# Nanobody variants against a bacterial GCN5-related N-acetyltransferase

Target sequence: MVMEWKHLDYVISDDKSLINPAAVHGFLRTSYWAADRSLEIVQKSIENSLCFGVYLDGEQVGFARAVTDGATTAFLADVIIEQSHRGRGLGKKVVAAAMEHPQIAELTHILKTKDAHGLYEQFGFIRSEFMIKRR

Starting nanobody (VHH) sequence: QWQLVESGGGLVQAGGSLRLSCTASGFTFSLKNMAWYRQTAGNEREWVAFIFDDGSPGYAKSVKGRFTISRDNAKNTVYLQMNSLKPEDTAVYYCATYEIFAGGKSRRHWGQGTPVTVSS

Backbone model:
Amino acid sequence: MVMEWKHLDYVISDDKSLINPAAVHGFLRTSYWAADRSLEIVQKSIENSLCFGVYLDGEQVGFARAVTDGATTAFLADVIIEQSHRGRGLGKKVVAAAMEHPQIAELTHILKTKDAHGLYEQFGFIRSEFMIKRR
Amino acid sequence: QWQLVESGGGLVQAGGSLRLSCTASGFTFSLKNMAWYRQTAGNEREWVAFIFDDGSPGYAKSVKGRFTISRDNAKNTVYLQMNSLKPEDTAVYYCATYEIFAGGKSRRHWGQGTPVTVSS
């Protein structure tokens, strides 16, 4: 099902056909977690995730994705708004859209964040224990 | 105790209109995002429309342009104006909201539902 949310003059959509992988790659180059991720990996991650785009006048200005089996868990990843569009509540809105999405709304949501704890705590996330094996 | 009560459903011919209401109690309505879902026999509830606490809306593609969600915080009520109704819109319509508890726990609250039948 294709779903659309509105915020100011922006549109948020789960329609994967609207996602521009080159734009997402460009956004992620500015992140602390994915700056060196190749376009090929970005493309593959989009293909295998529930994805959300943020658009102004048809131009993609933001992105989020959820990695999920549709049954138990959704891992929220790559939440990013293009720098010139930040500070307008878009990040909060795209997270809200993702968390309420019918495919994942009733699942356990997890994420990893360095510095956005206050944002995610507003949605009921709590800090918890994880183990990481880096490649 | 959180309560959601839907009303306004009924029988209507294709092309017609209905306005659904959902009145809330037991929580601070103005701080909550609200949603409409619908359910046909033998199927899971499907998302229809959503409204942020600040009034910004969201819609499933199947209803965009035909349905309008709105809220009146003074009356603790969310509305769904349904225009250009189609037989496929026949369902029981539910409003919903989400309660967040301490410890990372949450619960979805539903109303009892209001049936809508659209005849061809």

The site combined the target's N-terminal segment, M1 to K6, with a helix and loop spanning K93 to E106 and the nearby F123. Binder P57, Y59 and K61 paired backbone to backbone with target K6, E4 and V2, while binder W47, F50 and F52 gathered around target W5. CDR3 reached target E106 and F123.

Numbering is sequential along each chain and follows no antibody scheme. All structures and shifts in binding were computed, and none was checked by experiment. Each candidate was compared with the parent sequence, meaning the best design at that point.

## 1. Y59->K

This CDR2 mutation was predicted to be harmless but brought no gain, so it was not kept. Lysine made the same backbone hydrogen bond with target E4 as tyrosine had, suggesting that the main chain mattered more than the side chain here.

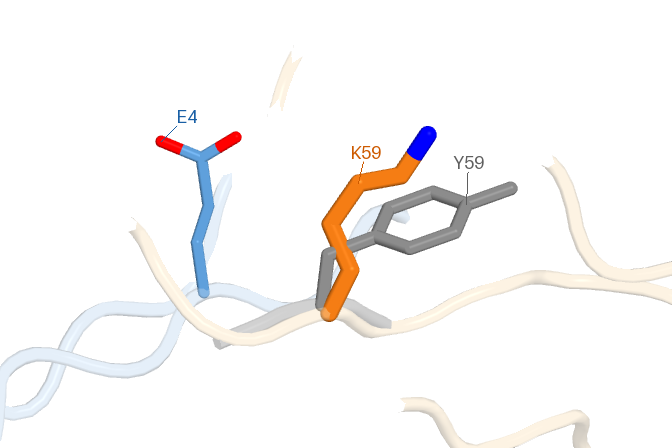
Y59->K beside target E4, with the old side chain in gray, the new one in orange and the target residue in blue. Here and below, any dashes link polar atoms that lie close in one sampled model; the text counts only contacts that most of the models share.

## 2. P57->W

With tryptophan at this CDR2 position, the modelled interface deteriorated sharply. The backbone hydrogen bond to target K6 survived, tryptophan lay against that residue, and binder S56 gained a hydrogen bond to target H7. These contacts did not explain the drop. Proline, which was retained, may have held the backbone in a shape suited to pairing.

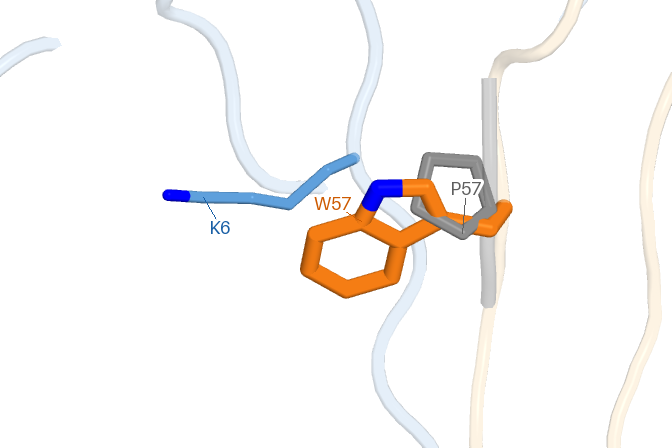
P57->W shown with target K6.

## 3. G103->L

This CDR3 candidate ranked level with the parent sequence and was set aside. Glycine had only grazed target I126, whereas leucine rested against it, but the added hydrophobic contact apparently counted for little.

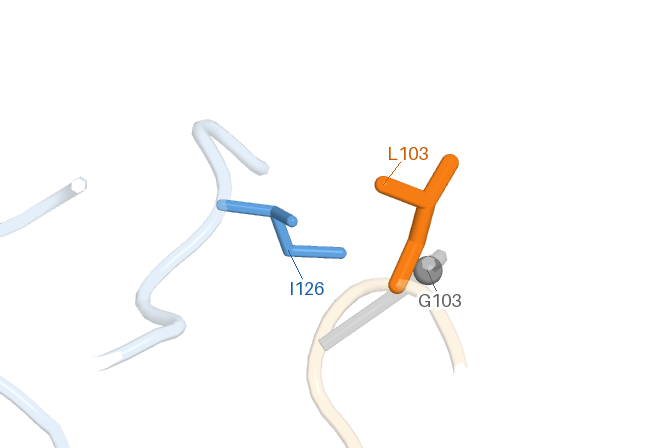
G103->L next to target I126.

## 4. E99->R

Reversing this CDR3 charge was predicted to be helpful, and R99 was carried forward. Neither residue held a steady contact with the target. Elsewhere, binder N33 gained a hydrogen bond to target E100, and binder R108 a backbone hydrogen bond to target E106. The benefit was probably indirect, through loop shape or a better charge match with these acidic residues.

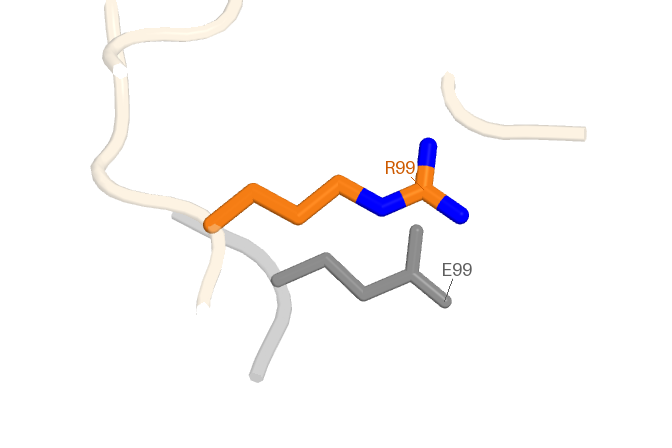
E99->R, with no target residue near enough to be drawn.

## 5. F52->D

Aspartate at this CDR2 position ranked far lower and was discarded. Phenylalanine had leaned on target W5 and K93, while the mutant could not be placed reliably. A small, charged group was probably a poor substitute for a ring covering nonpolar surface, even with a lysine nearby.

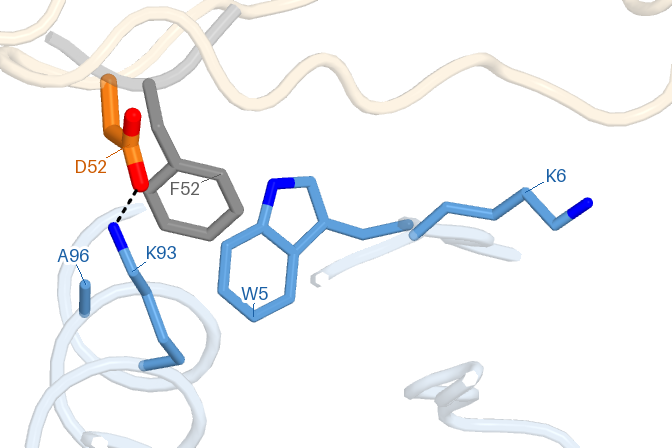
F52->D among target W5, K6, K93 and A96.

## 6. S106->W

The ranking was essentially unchanged by this CDR3 mutation, so serine stayed. Light contact with target A105 and E106 gave way to equally light contact with target M99 and H109, and binder R108 lost its backbone hydrogen bond to target E106. The large ring seemed to find no pocket to fill.

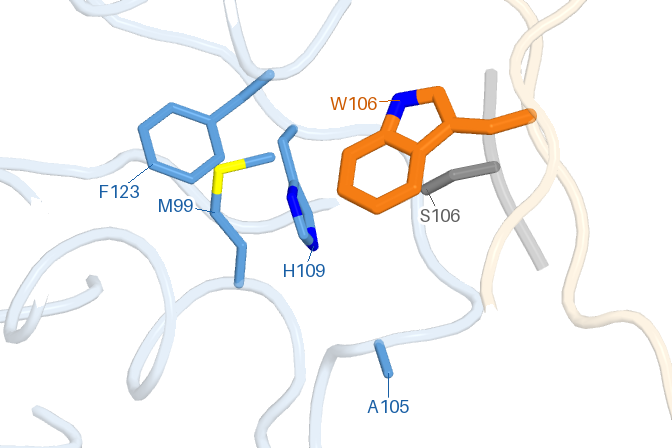
S106->W with target M99, A105, H109 and F123.

## 7. F50->W

Enlarging this CDR2 aromatic was predicted to be very harmful, and the parent sequence stood. Both rings sat against target W5 and E100, but with tryptophan the hydrogen bond from binder N33 to target E100 disappeared. The extra bulk may have disturbed an already close fit.

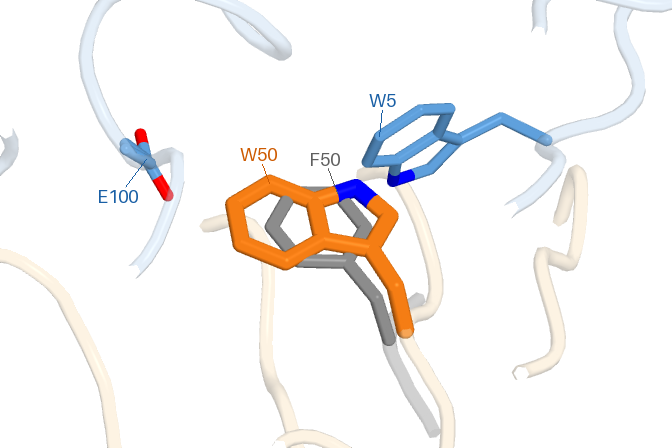
F50->W alongside target W5 and E100.

## 8. Y98->L

The modelled interface improved with leucine at this CDR3 position, and L98 joined R99 in the parent sequence. Leucine kept tyrosine's contacts with target E100 and A105 but gave up a hydrogen bond to the A105 backbone. Binder R108 also lost its salt bridge to target E106, while binder N33 settled against target E100. A better fit around the smaller side chain may have outweighed the polar losses.

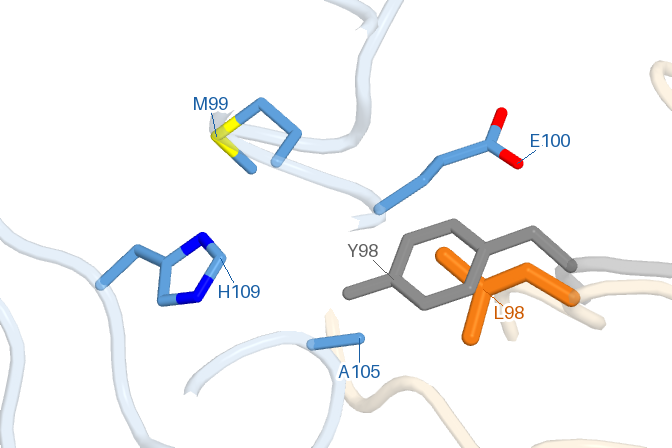
Y98->L with target M99, E100, A105 and H109.

## 9. R108->F

This CDR3 candidate ranked higher and became the parent sequence. Arginine, by then without its salt bridge, had offered only a backbone hydrogen bond to target E106. Phenylalanine preserved that bond and lay across target A105 and E106. Binder I100 also gained contact with target G124, and binder R107 with target E106, suggesting that the ring seated the loop more closely.

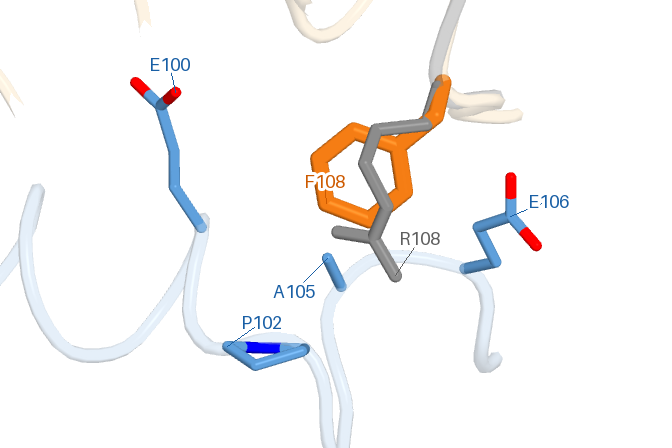
R108->F near target E100, P102, A105 and E106.

## 10. Y59->F

Removing this CDR2 hydroxyl was predicted to be harmless, though without benefit, and tyrosine remained. The backbone hydrogen bond with target E4 persisted, while binder F52 lost contact with target A96. As with lysine, the result pointed to a position that worked mainly through its backbone.

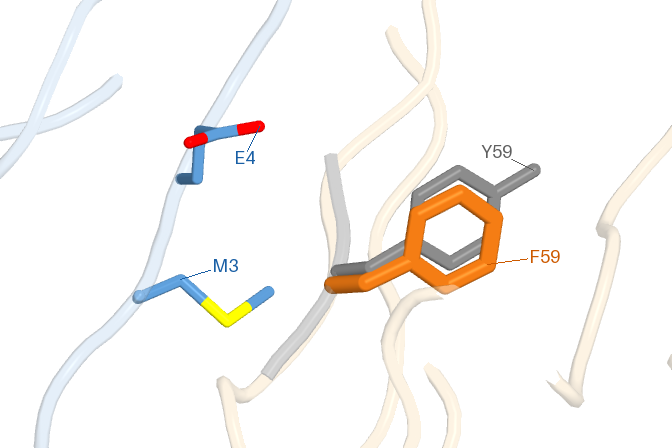
Y59->F beside target M3 and E4.

## 11. R107->H

Histidine at this CDR3 position ranked about the same and was not adopted. Arginine had rested on target E106 and hydrogen-bonded to its backbone, whereas histidine only brushed it. Those arginine contacts apparently contributed little.

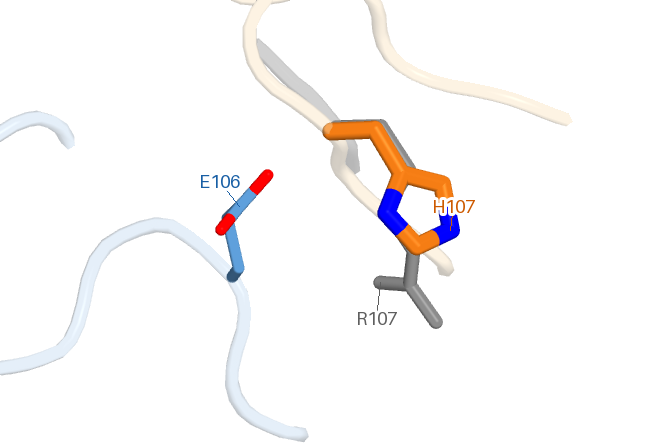
R107->H next to target E106.

## 12. R107->K

With lysine, the modelled interface neither improved nor deteriorated appreciably, and arginine stayed. Lysine retained the positive charge but lost the hydrogen bond and scarcely reached target E106. Together with histidine, it suggested that this position was tolerant.

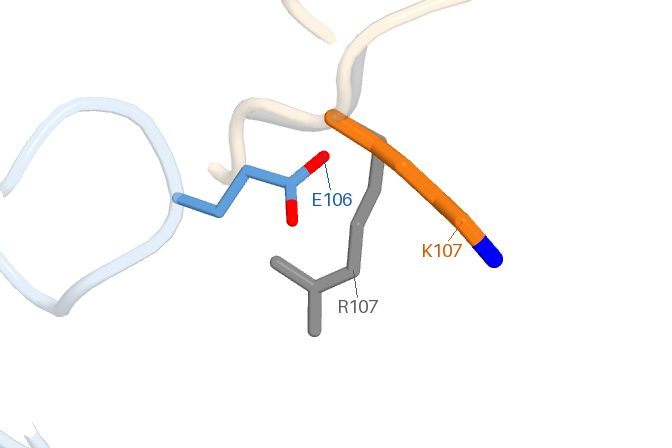
R107->K shown with target E106.

## 13. G58->E

This CDR2 mutation was predicted to be severely harmful and was dropped. Glycine had skimmed target M3, E4 and W5 from between the backbone-paired binder residues P57 and Y59. The glutamate variant gave no trustworthy binding arrangement, possibly because there was no room for a side chain.

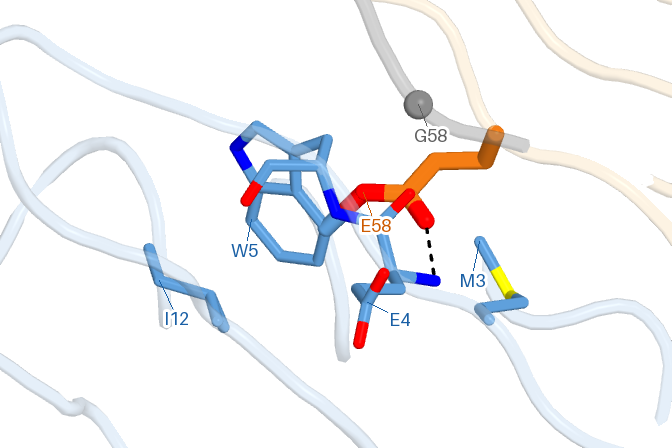
G58->E among target M3, E4, W5 and I12.

## 14. G58->L

Leucine ranked far lower as well, so glycine was retained. The new side chain made only glancing contact with target I12 and A97. Binder W47 and F50 both lost their hold on target W5, and binder P57 lost its backbone bond with target K6. Since charged and nonpolar replacements both fared badly, bulk or the loss of glycine's backbone freedom was a likelier cause than charge.

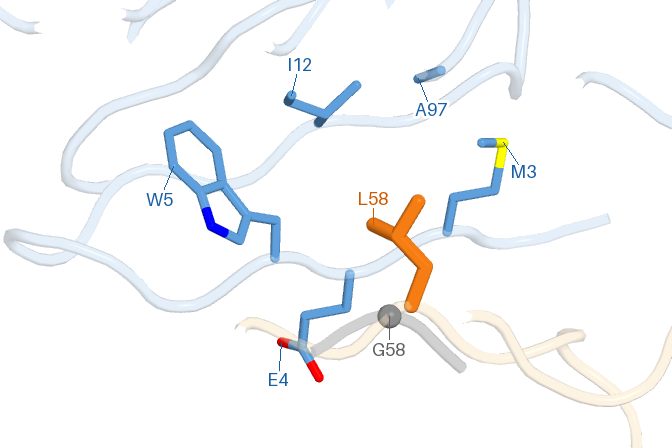
G58->L with target M3, E4, W5, I12 and A97.

## 15. F52->W

The modelled interface deteriorated with this larger CDR2 ring, and the mutation was not kept. Tryptophan maintained the contacts with target W5, K93 and A96, reached target A97 and hydrogen-bonded to the backbone of target K6. However, binder I100 lost contact with target G124, hinting that the nanobody shifted to make room. The penalty was milder than for aspartate, consistent with a preference for a ring of phenylalanine's size.

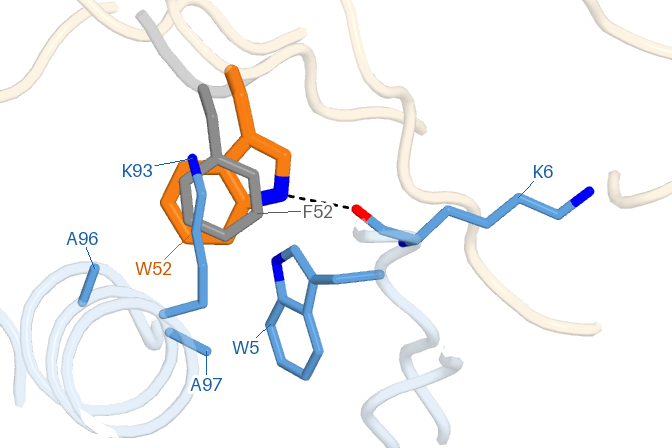
F52->W among target W5, K6, K93, A96 and A97.

## The best design and what the target favored

The best design carried E99->R + Y98->L + R108->F. It ranked far higher than the start, and its interface was predicted with confidence.

Final sequence: QWQLVESGGGLVQAGGSLRLSCTASGFTFSLKNMAWYRQTAGNEREWVAFIFDDGSPGYAKSVKGRFTISRDNAKNTVYLQMNSLKPEDTAVYYCATLRIFAGGKSRFHWGQGTPVTVSS

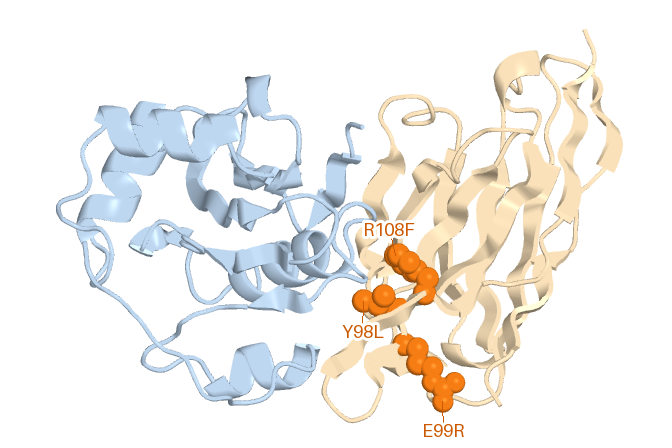
The whole final complex, with the target in pale blue, the binder in pale orange and the side chains that differ from the start as orange spheres.

The predictions favored a binder that paired its backbone with the target's N-terminal segment, using proline at binder position 57 and glycine at 58, while 59 accepted tyrosine, phenylalanine or lysine. Around target W5, they preferred phenylalanine at binder positions 50 and 52. Binder W47 completed that aromatic cluster, and binder D54 and K64 formed salt bridges with target K93 and E4, although these binder residues were not varied.

In CDR3, the predictions favored leucine at 98 and phenylalanine at 108, both nonpolar side chains lying against the target surface around A105, along with arginine over glutamate at 99. The substitutions tried at binder positions 103, 106 and 107 made little difference.

The changes to avoid, by these predictions, were a large side chain at binder position 58, aspartate at 52, and tryptophan at 50, 52 or 57, even where the bigger ring added contacts.